Side-chain edits in a minibinder against a Sphingomonas response regulator receiver protein

The starting design is a 90-residue minibinder that lays two helices and the loop between them against its target, a response regulator receiver protein from Sphingomonas.

Target: MPAAKGVCTRKGLFVTSTHSRSRPAPRRALLVEDDEGVRRSLQLLLHGRGFEVRSYASAVPLLQSDQERDADVLVADYQLPDKNGIAVLRDLRARGWQGRSVLITAFPSQALIQEAQGIGFHAVLEKPLQHHLLMAALA

Starting design: NENLTEKEKLQQRKNEIFNLAAEVLKEIFPNFMDDKSEEKLFKFHEAFFKEYSKFEEKLIKKGLLFELSEKELRKMLRKMVKKFLKKFNQ

Predicted starting complex, target first:
């Protein structure tokens, strides 16, 4: 098999590594938030900061989408109409997803923060959300 | 997806179209977040959301929310975003 003609050559990994240094791929975010205004504001913020965003108003559509395989981060509201945000991350972790995650909530408590940290949320942020705190948590 | 309620399907479609709108905004104005205070960004986002909502409402009223392809949506969204940016930058 001629190696020079192989677009399917196994060296594609090595060449991809070289090109990713000069043309980095955008980071991908999963966003789940049931409040339309908050969700859309966060979509615009994240897109403006260079993320590709897939947004959801509830947990089930996100979990059925299979989109976590390409996602680098999760931003999840705690209170969702079908599940809570901690259950979302728990499900993603059970699937082997290892991305960075942030929980947002209007009603933080010490018990919630401890539970979220125990599941692996990098941060728990209170609404109304300060944009610089979200960006710092996703850095 | 067949496990979603009709309300969830509607909301998912609206989110998909707004996701496209946000992508188009970034494509046309890639630096809209640069050099802006949080207050100015909040005002920018609120103005954009208001214009997008008019666009979305028109699609719903015309029965086009589920009928347009991504290519057709992007074409319409580019027109809306360009008009918004001209008005906003005045």

The binder's first helix runs along the target helix carrying Arg39, Arg40, Gln43, Leu44 and His47, and reaches the neighboring strand. The connecting loop rests near target Gly48, and the second helix faces target Arg40 and Leu44. All structures and binding effects here are computed; none was measured in a laboratory. Each mutant carries one binder edit and is compared with the working design, the best sequence up to that point.

Glu8Lys reverses a first-helix charge that lies near the similarly negative target Asp82. How is this mutant expected to bind compared with the working design?

Prediction: It binds more weakly, and no reliable placement on the target emerges. Exchanging an apparent repulsion for a possible attraction sounds helpful, so the starting contacts do not explain the loss.

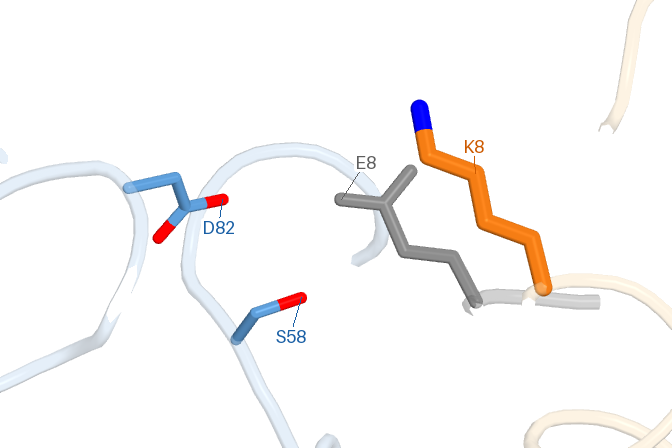
Glu8Lys near target Ser58 and Asp82, with the old side chain gray, the new one orange and target residues blue. Dashes in these pictures mark polar contacts in a single prediction; a bond that most other predictions lack is treated as absent in the text.

Asn15Gln lengthens a first-helix amide that lies against target Arg39 and hydrogen-bonds to it. Does this leave predicted binding intact?

Prediction: No, it impairs binding. Gln15 rests against target Ser55 instead. Binder Lys14 gains a salt bridge to target Glu36, but binder Asn19 loses its hydrogen bond to the backbone of target Val53. The extra length probably disturbs a closely spaced polar network.

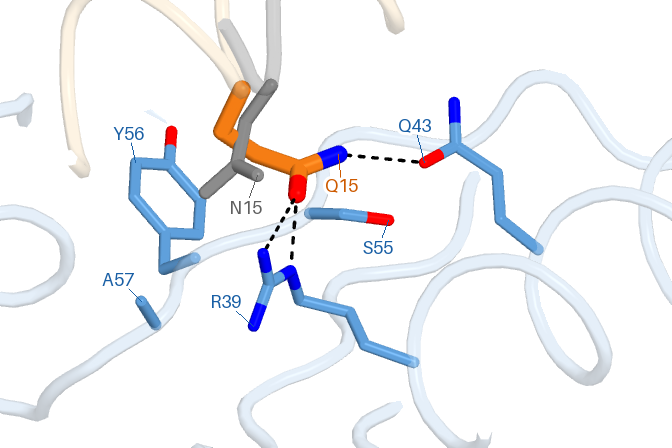
Asn15Gln among target Arg39, Gln43 and Ser55.

Phe18Gln replaces a first-helix ring nestled among target Arg40, Gln43 and Leu44. True or false: modelled binding changes very little.

Prediction: False; binding deteriorates sharply, and the binder's position becomes uncertain. A polar amide is probably a poor substitute for a broad ring covering leucine and the carbon stems of its neighbors.

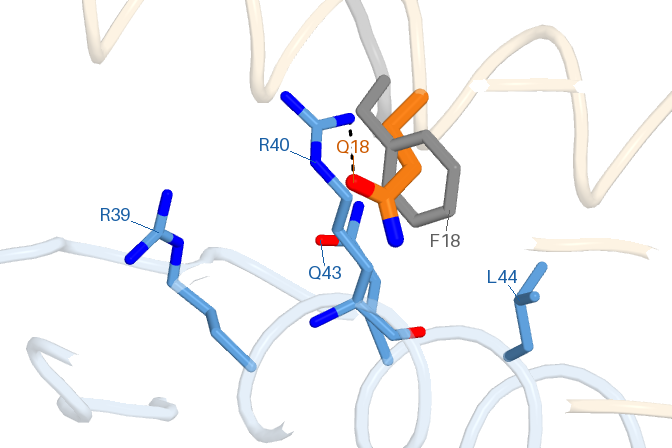
Phe18Gln beside target Arg40, Gln43 and Leu44.

Glu8Ser puts a small, neutral side chain in place of the acid near target Asp82. Describe the expected binding relative to the working design.

Prediction: It is weaker. Ser8 makes no lasting contact with the target. Since removing and reversing the charge both hurt, Glu8 may serve the binder itself, perhaps by stabilizing the beginning of its helix.

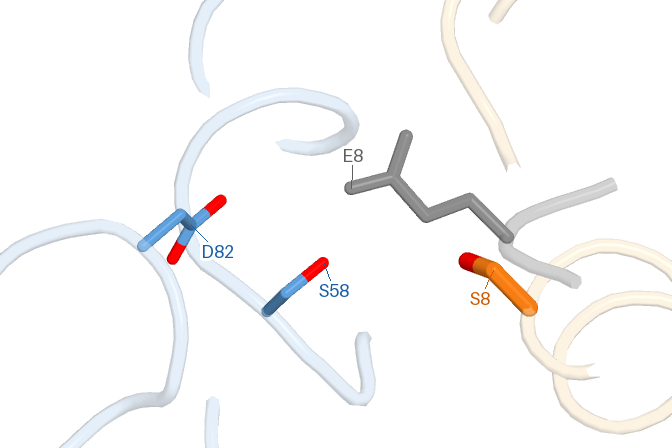
Glu8Ser with target Ser58 and Asp82.

Asn15His places a ring where the amide hydrogen-bonds to target Arg39. Is modelled binding preserved?

Prediction: No, it is severely impaired, with no dependable bound arrangement. Histidine can form hydrogen bonds too, but its bulk and geometry may not suit this spot.

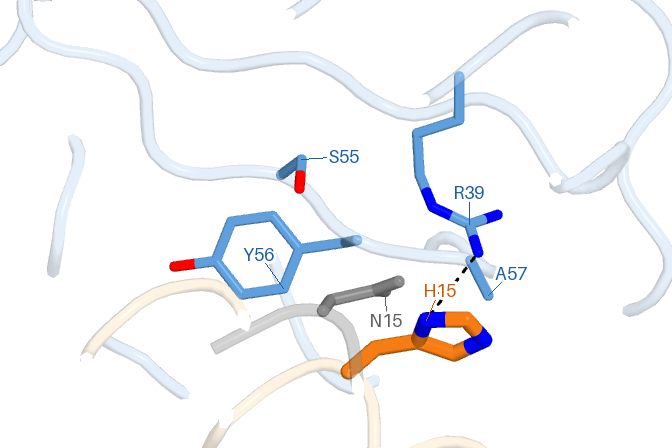
Asn15His beside target Arg39, Ser55, Tyr56 and Ala57.

Asn15Lys exchanges the same partner of target Arg39 for a long, positive side chain. True or false: predicted binding stays about the same.

Prediction: False; it falls steeply, and the binder cannot be placed with confidence. Repulsion from the arginine may contribute, although the neutral replacements suggest that outgrowing asparagine is already costly.

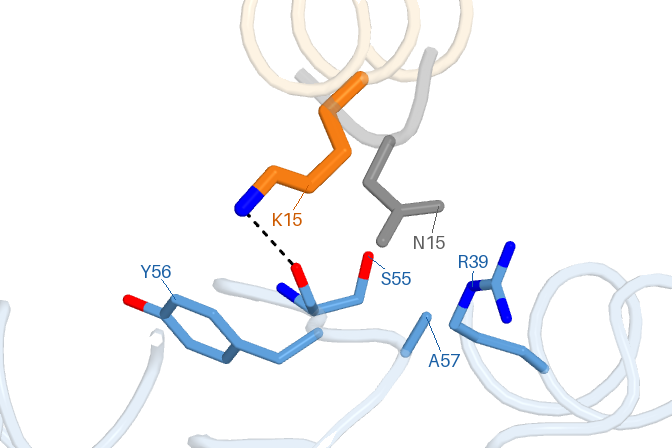
Asn15Lys with target Arg39, Ser55, Tyr56 and Ala57.

Glu2Ser removes a charge from the binder's opening loop, where Glu2 has no persistent target contact. How does the mutant's computed binding compare?

Prediction: It binds more tightly than the working design, and the edit is carried forward. Ser2 has no regular partner on the target either, so contacts do not account for the gain.

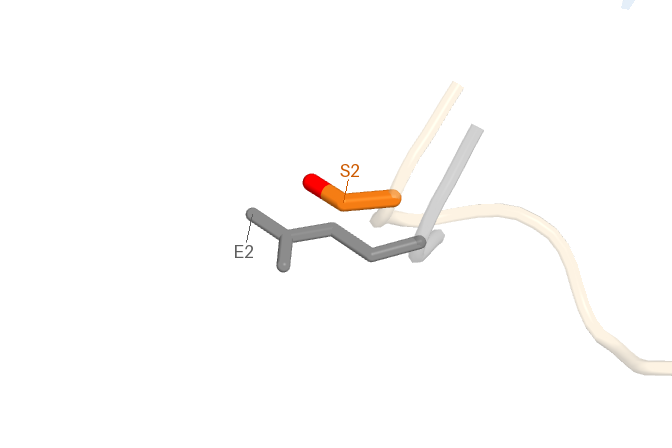
Glu2Ser, with no target residue near enough to be drawn.

Phe18Val sets a small, branched hydrophobic group where the ring meets target Arg40, Gln43 and Leu44. Does predicted binding hold up?

Prediction: No, it suffers greatly, and no convincing complex emerges. Hydrophobic character alone seems insufficient without phenylalanine's reach and flat surface.

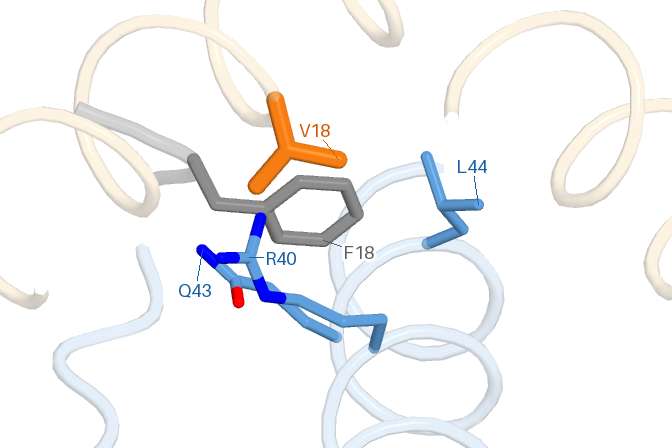
Phe18Val facing target Arg40, Gln43 and Leu44.

Ala22Leu enlarges a first-helix methyl group that touches target His47. True or false: this makes little difference to modelled binding.

Prediction: False; binding becomes much weaker. Leu22 touches target Gln43, Leu44 and His47, and its backbone hydrogen-bonds to that histidine. However, binder Phe18 loses target Leu44, and binder Lys26 loses its hydrogen bond to the backbone of target Gly48. The larger group probably wedges the surfaces apart.

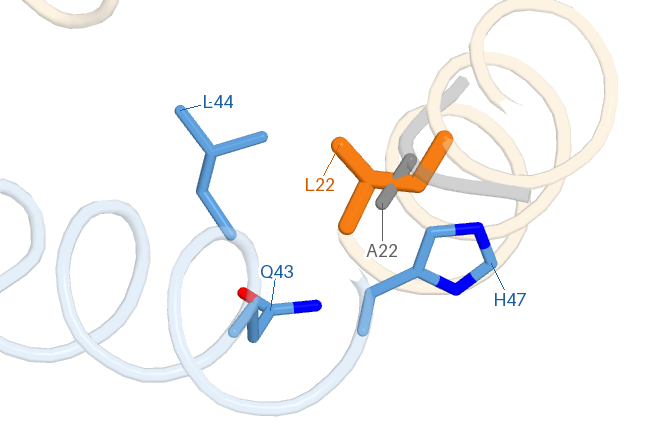
Ala22Leu beside target Gln43, Leu44 and His47.

Phe49Glu puts an acid in the second helix, replacing a ring that lies against target Glu36 and Arg40. Describe how this mutant is expected to bind.

Prediction: It binds more tightly, and the edit joins Glu2Ser in the working design. Glu49 lies against target Arg40 and Leu44 and hydrogen-bonds to the backbone of target Ser41. Glutamate may suit this partly polar patch because its stem can pack while its negative tip complements the nearby arginine.

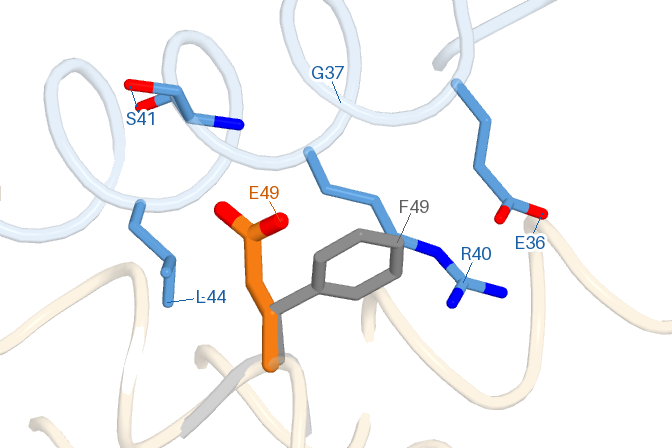
Phe49Glu among target Glu36, Arg40, Ser41 and Leu44.

Phe18Asn substitutes a short amide for the ring covering target Arg40, Gln43 and Leu44. Does it leave computed binding intact?

Prediction: No, it impairs binding badly, leaving the docking uncertain. As with glutamine and valine, the likely cause is the loss of a large nonpolar surface at the center of the interface.

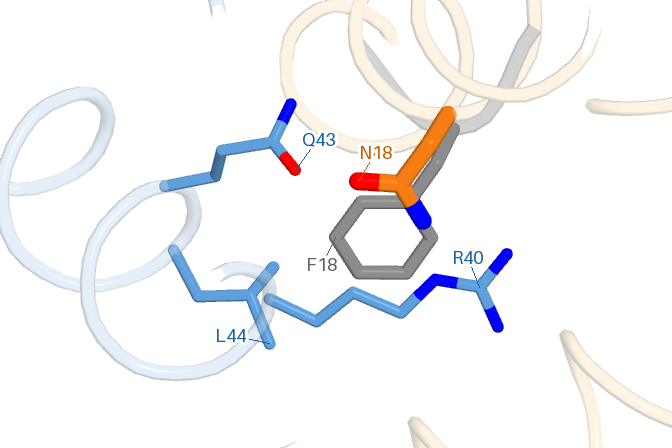
Phe18Asn overlaid on the earlier design's pose, with target Arg40, Gln43 and Leu44.

Gln11Phe brings an aromatic ring to a first-helix position touching target Ala57. True or false: predicted binding hardly moves.

Prediction: False; it deteriorates. Phe11 contacts target Arg39, Tyr56 and Ala57, and binder Asn19 gains a hydrogen bond to target Gln43. Meanwhile, binder Leu4 and Gln12 part from target Pro61 and Tyr56, respectively. The contacts give no clear cause, though a nonpolar ring may be ill suited to the charged surroundings.

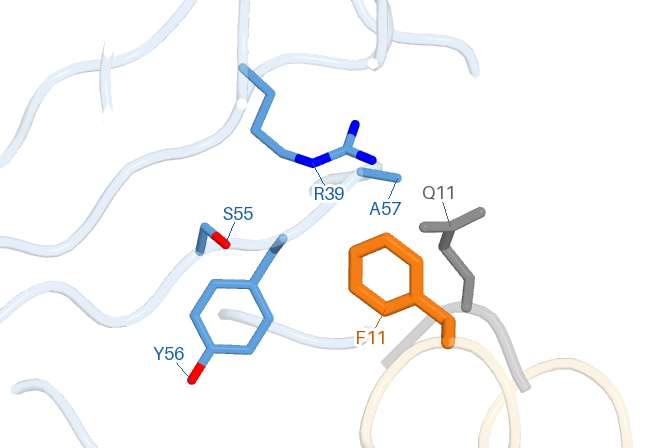
Gln11Phe near target Arg39, Tyr56 and Ala57.

Ala22Met swaps the methyl group against target His47 for a long, flexible chain. How does modelled binding compare with that of the working design?

Prediction: It is far weaker. Met22 reaches target Gln43, Leu44 and His47, and the binder shifts. Binder Lys14 and Asn15 gain contacts while Leu4 and Gln12 lose theirs. Together with the leucine result, this suggests too little room for bulk, even flexible bulk.

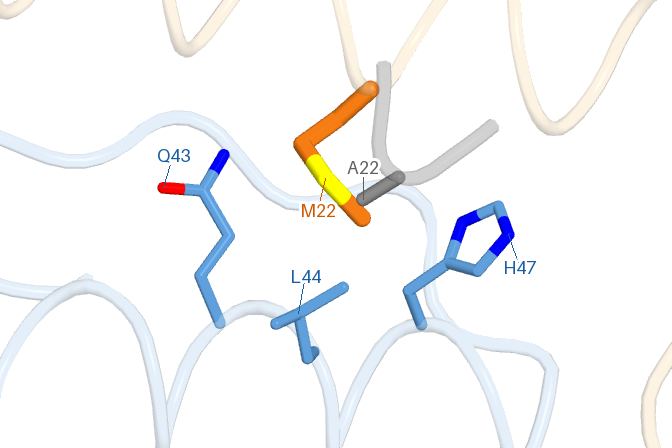
Ala22Met with target Gln43, Leu44 and His47.

Tyr52Glu replaces a second-helix ring resting on target Arg40 with a negative side chain. Is predicted binding maintained?

Prediction: No, it drops sharply. Glu52 forms a salt bridge with target Arg40, but binder Asn15 loses its hydrogen bond to the backbone of target Ser55, and binder Glu38 loses touch with target His131. An aromatic face against arginine is probably worth more here than another charge pair.

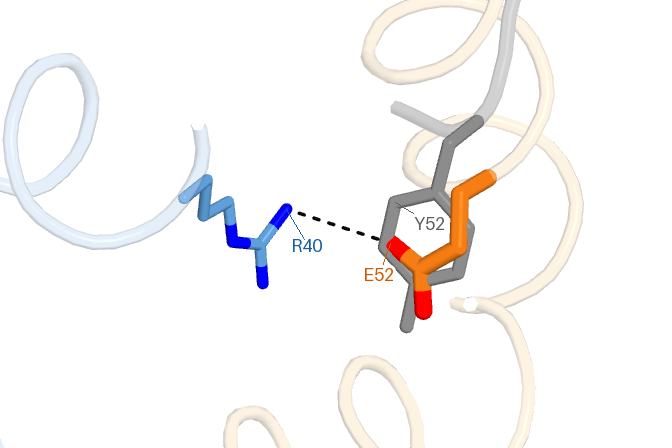
Tyr52Glu next to target Arg40.

Gln11Lys introduces a positive charge where glutamine leans on target Ala57. True or false: computed binding is nearly unchanged.

Prediction: False; binding improves, and the edit enters the working design. Lys11 still touches target Ala57 and forms a salt bridge with target Asp34, although it also approaches the positive target Arg39. Binder Asn15 gains hydrogen bonds to target Gln43 and Ser55. These polar links plausibly outweigh the repulsion and some lost packing at binder Leu4, Gln12 and Glu49.

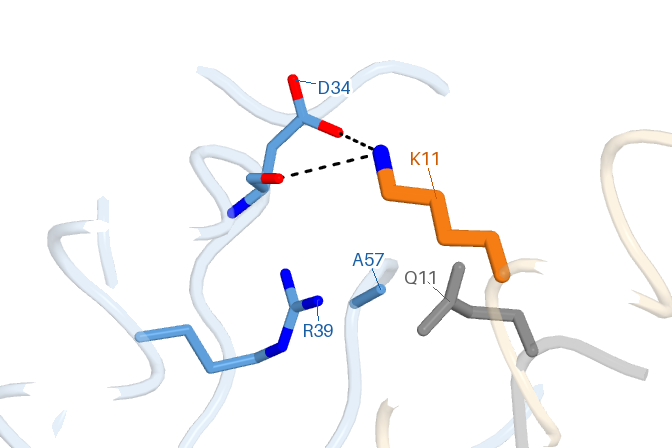
Gln11Lys among target Asp34, Arg39 and Ala57.

Glu49Pro puts proline in the second helix, where glutamate now touches target Leu44. Describe the expected effect on binding.

Prediction: The mutant binds much more weakly. Pro49 only grazes target Arg40 and Leu44, and binder Asn15 loses hydrogen bonds to target Gln43 and Ser55. Proline lacks the backbone hydrogen a helix relies on, so a distortion may spread across the interface.

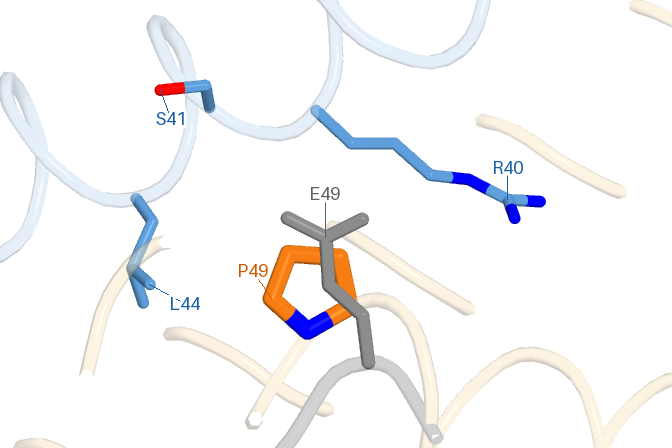
Glu49Pro near target Arg40, Ser41 and Leu44.

Glu23Thr shortens a first-helix side chain lying along target His47. Does it leave modelled binding intact?

Prediction: No, the loss is large. Thr23 scarcely reaches that histidine, the backbone of binder Asn19 loses its hydrogen bond to it, and binder Ala22 loses target Leu44. Shorter reach, lost charge and threonine's poorer fit in helices could all contribute.

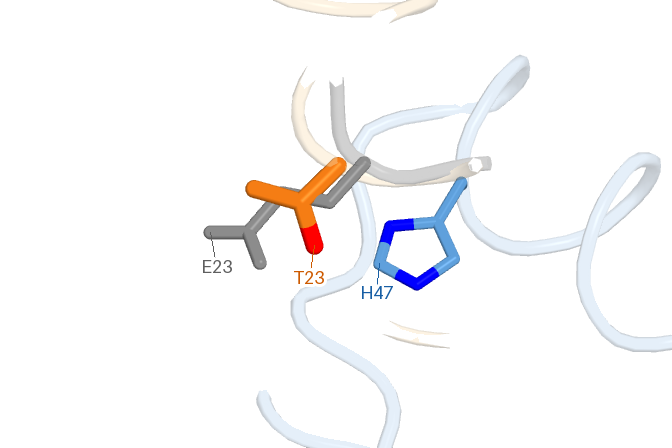
Glu23Thr beside target His47.

Glu56Asp trims one carbon from a second-helix acid that forms a salt bridge with target Arg40. True or false: predicted binding changes very little.

Prediction: False; it deteriorates greatly. Asp56 has no stable target contact, and the binder shifts. New contacts appear along the first helix, but binder Phe32 and Met33 lose target Gly48 and Arg49, respectively. The charge apparently needs glutamate's length to reach its partner.

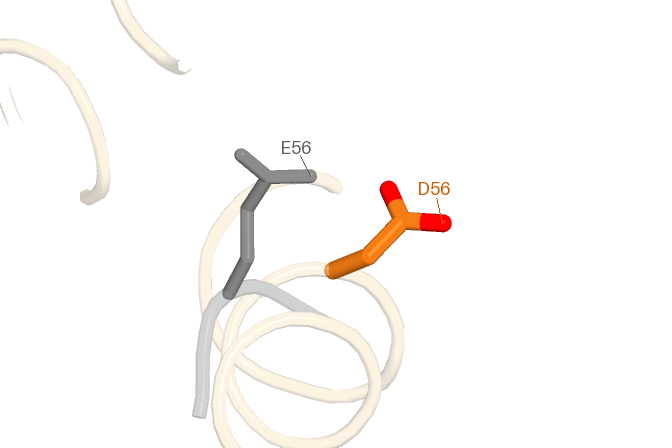
Glu56Asp, with the old binder overlaid on the new pose and no target residue near enough to be drawn.

The best design of the series is Glu2Ser/Gln11Lys/Phe49Glu. It is predicted to bind far better than the starting design, and its interface is modelled with confidence.

Final design: NSNLTEKEKLKQRKNEIFNLAAEVLKEIFPNFMDDKSEEKLFKFHEAFEKEYSKFEEKLIKKGLLFELSEKELRKMLRKMVKKFLKKFNQ

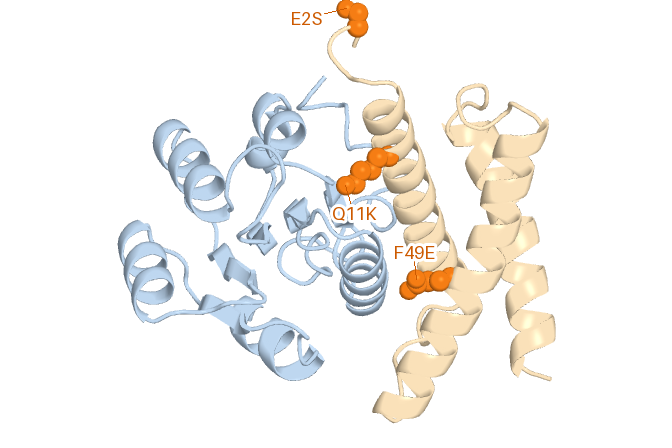
The whole final complex, with the target pale blue, the binder pale orange and the side chains of Glu2Ser/Gln11Lys/Phe49Glu as orange spheres.

On the binder's first helix, the predictions favor a broad ring at Phe18 over target Arg40, Gln43 and Leu44, with a tiny Ala22 and a long Glu23 against target His47. They favor a compact amide at Asn15, hydrogen-bonding to target Arg39, Gln43 and Ser55, and a positive Lys11 reaching target Asp34. Binder Asn19, Lys26, Phe32, Met33, His45 and Phe48 also make contacts, but no mutant tests them.

On the second helix, the predictions favor meeting target Arg40 with both an aromatic Tyr52 and a full-length Glu56, while a polar, helix-compatible Glu49 rests against target Leu44. Away from the center, they prefer binder Ser2 and Glu8, for reasons the contacts leave open. They weigh against bulk at binder positions 15 and 22, rings at 11 and 49, loss of the rings at 18 and 52, shorter side chains at 23 and 56, and proline at 49.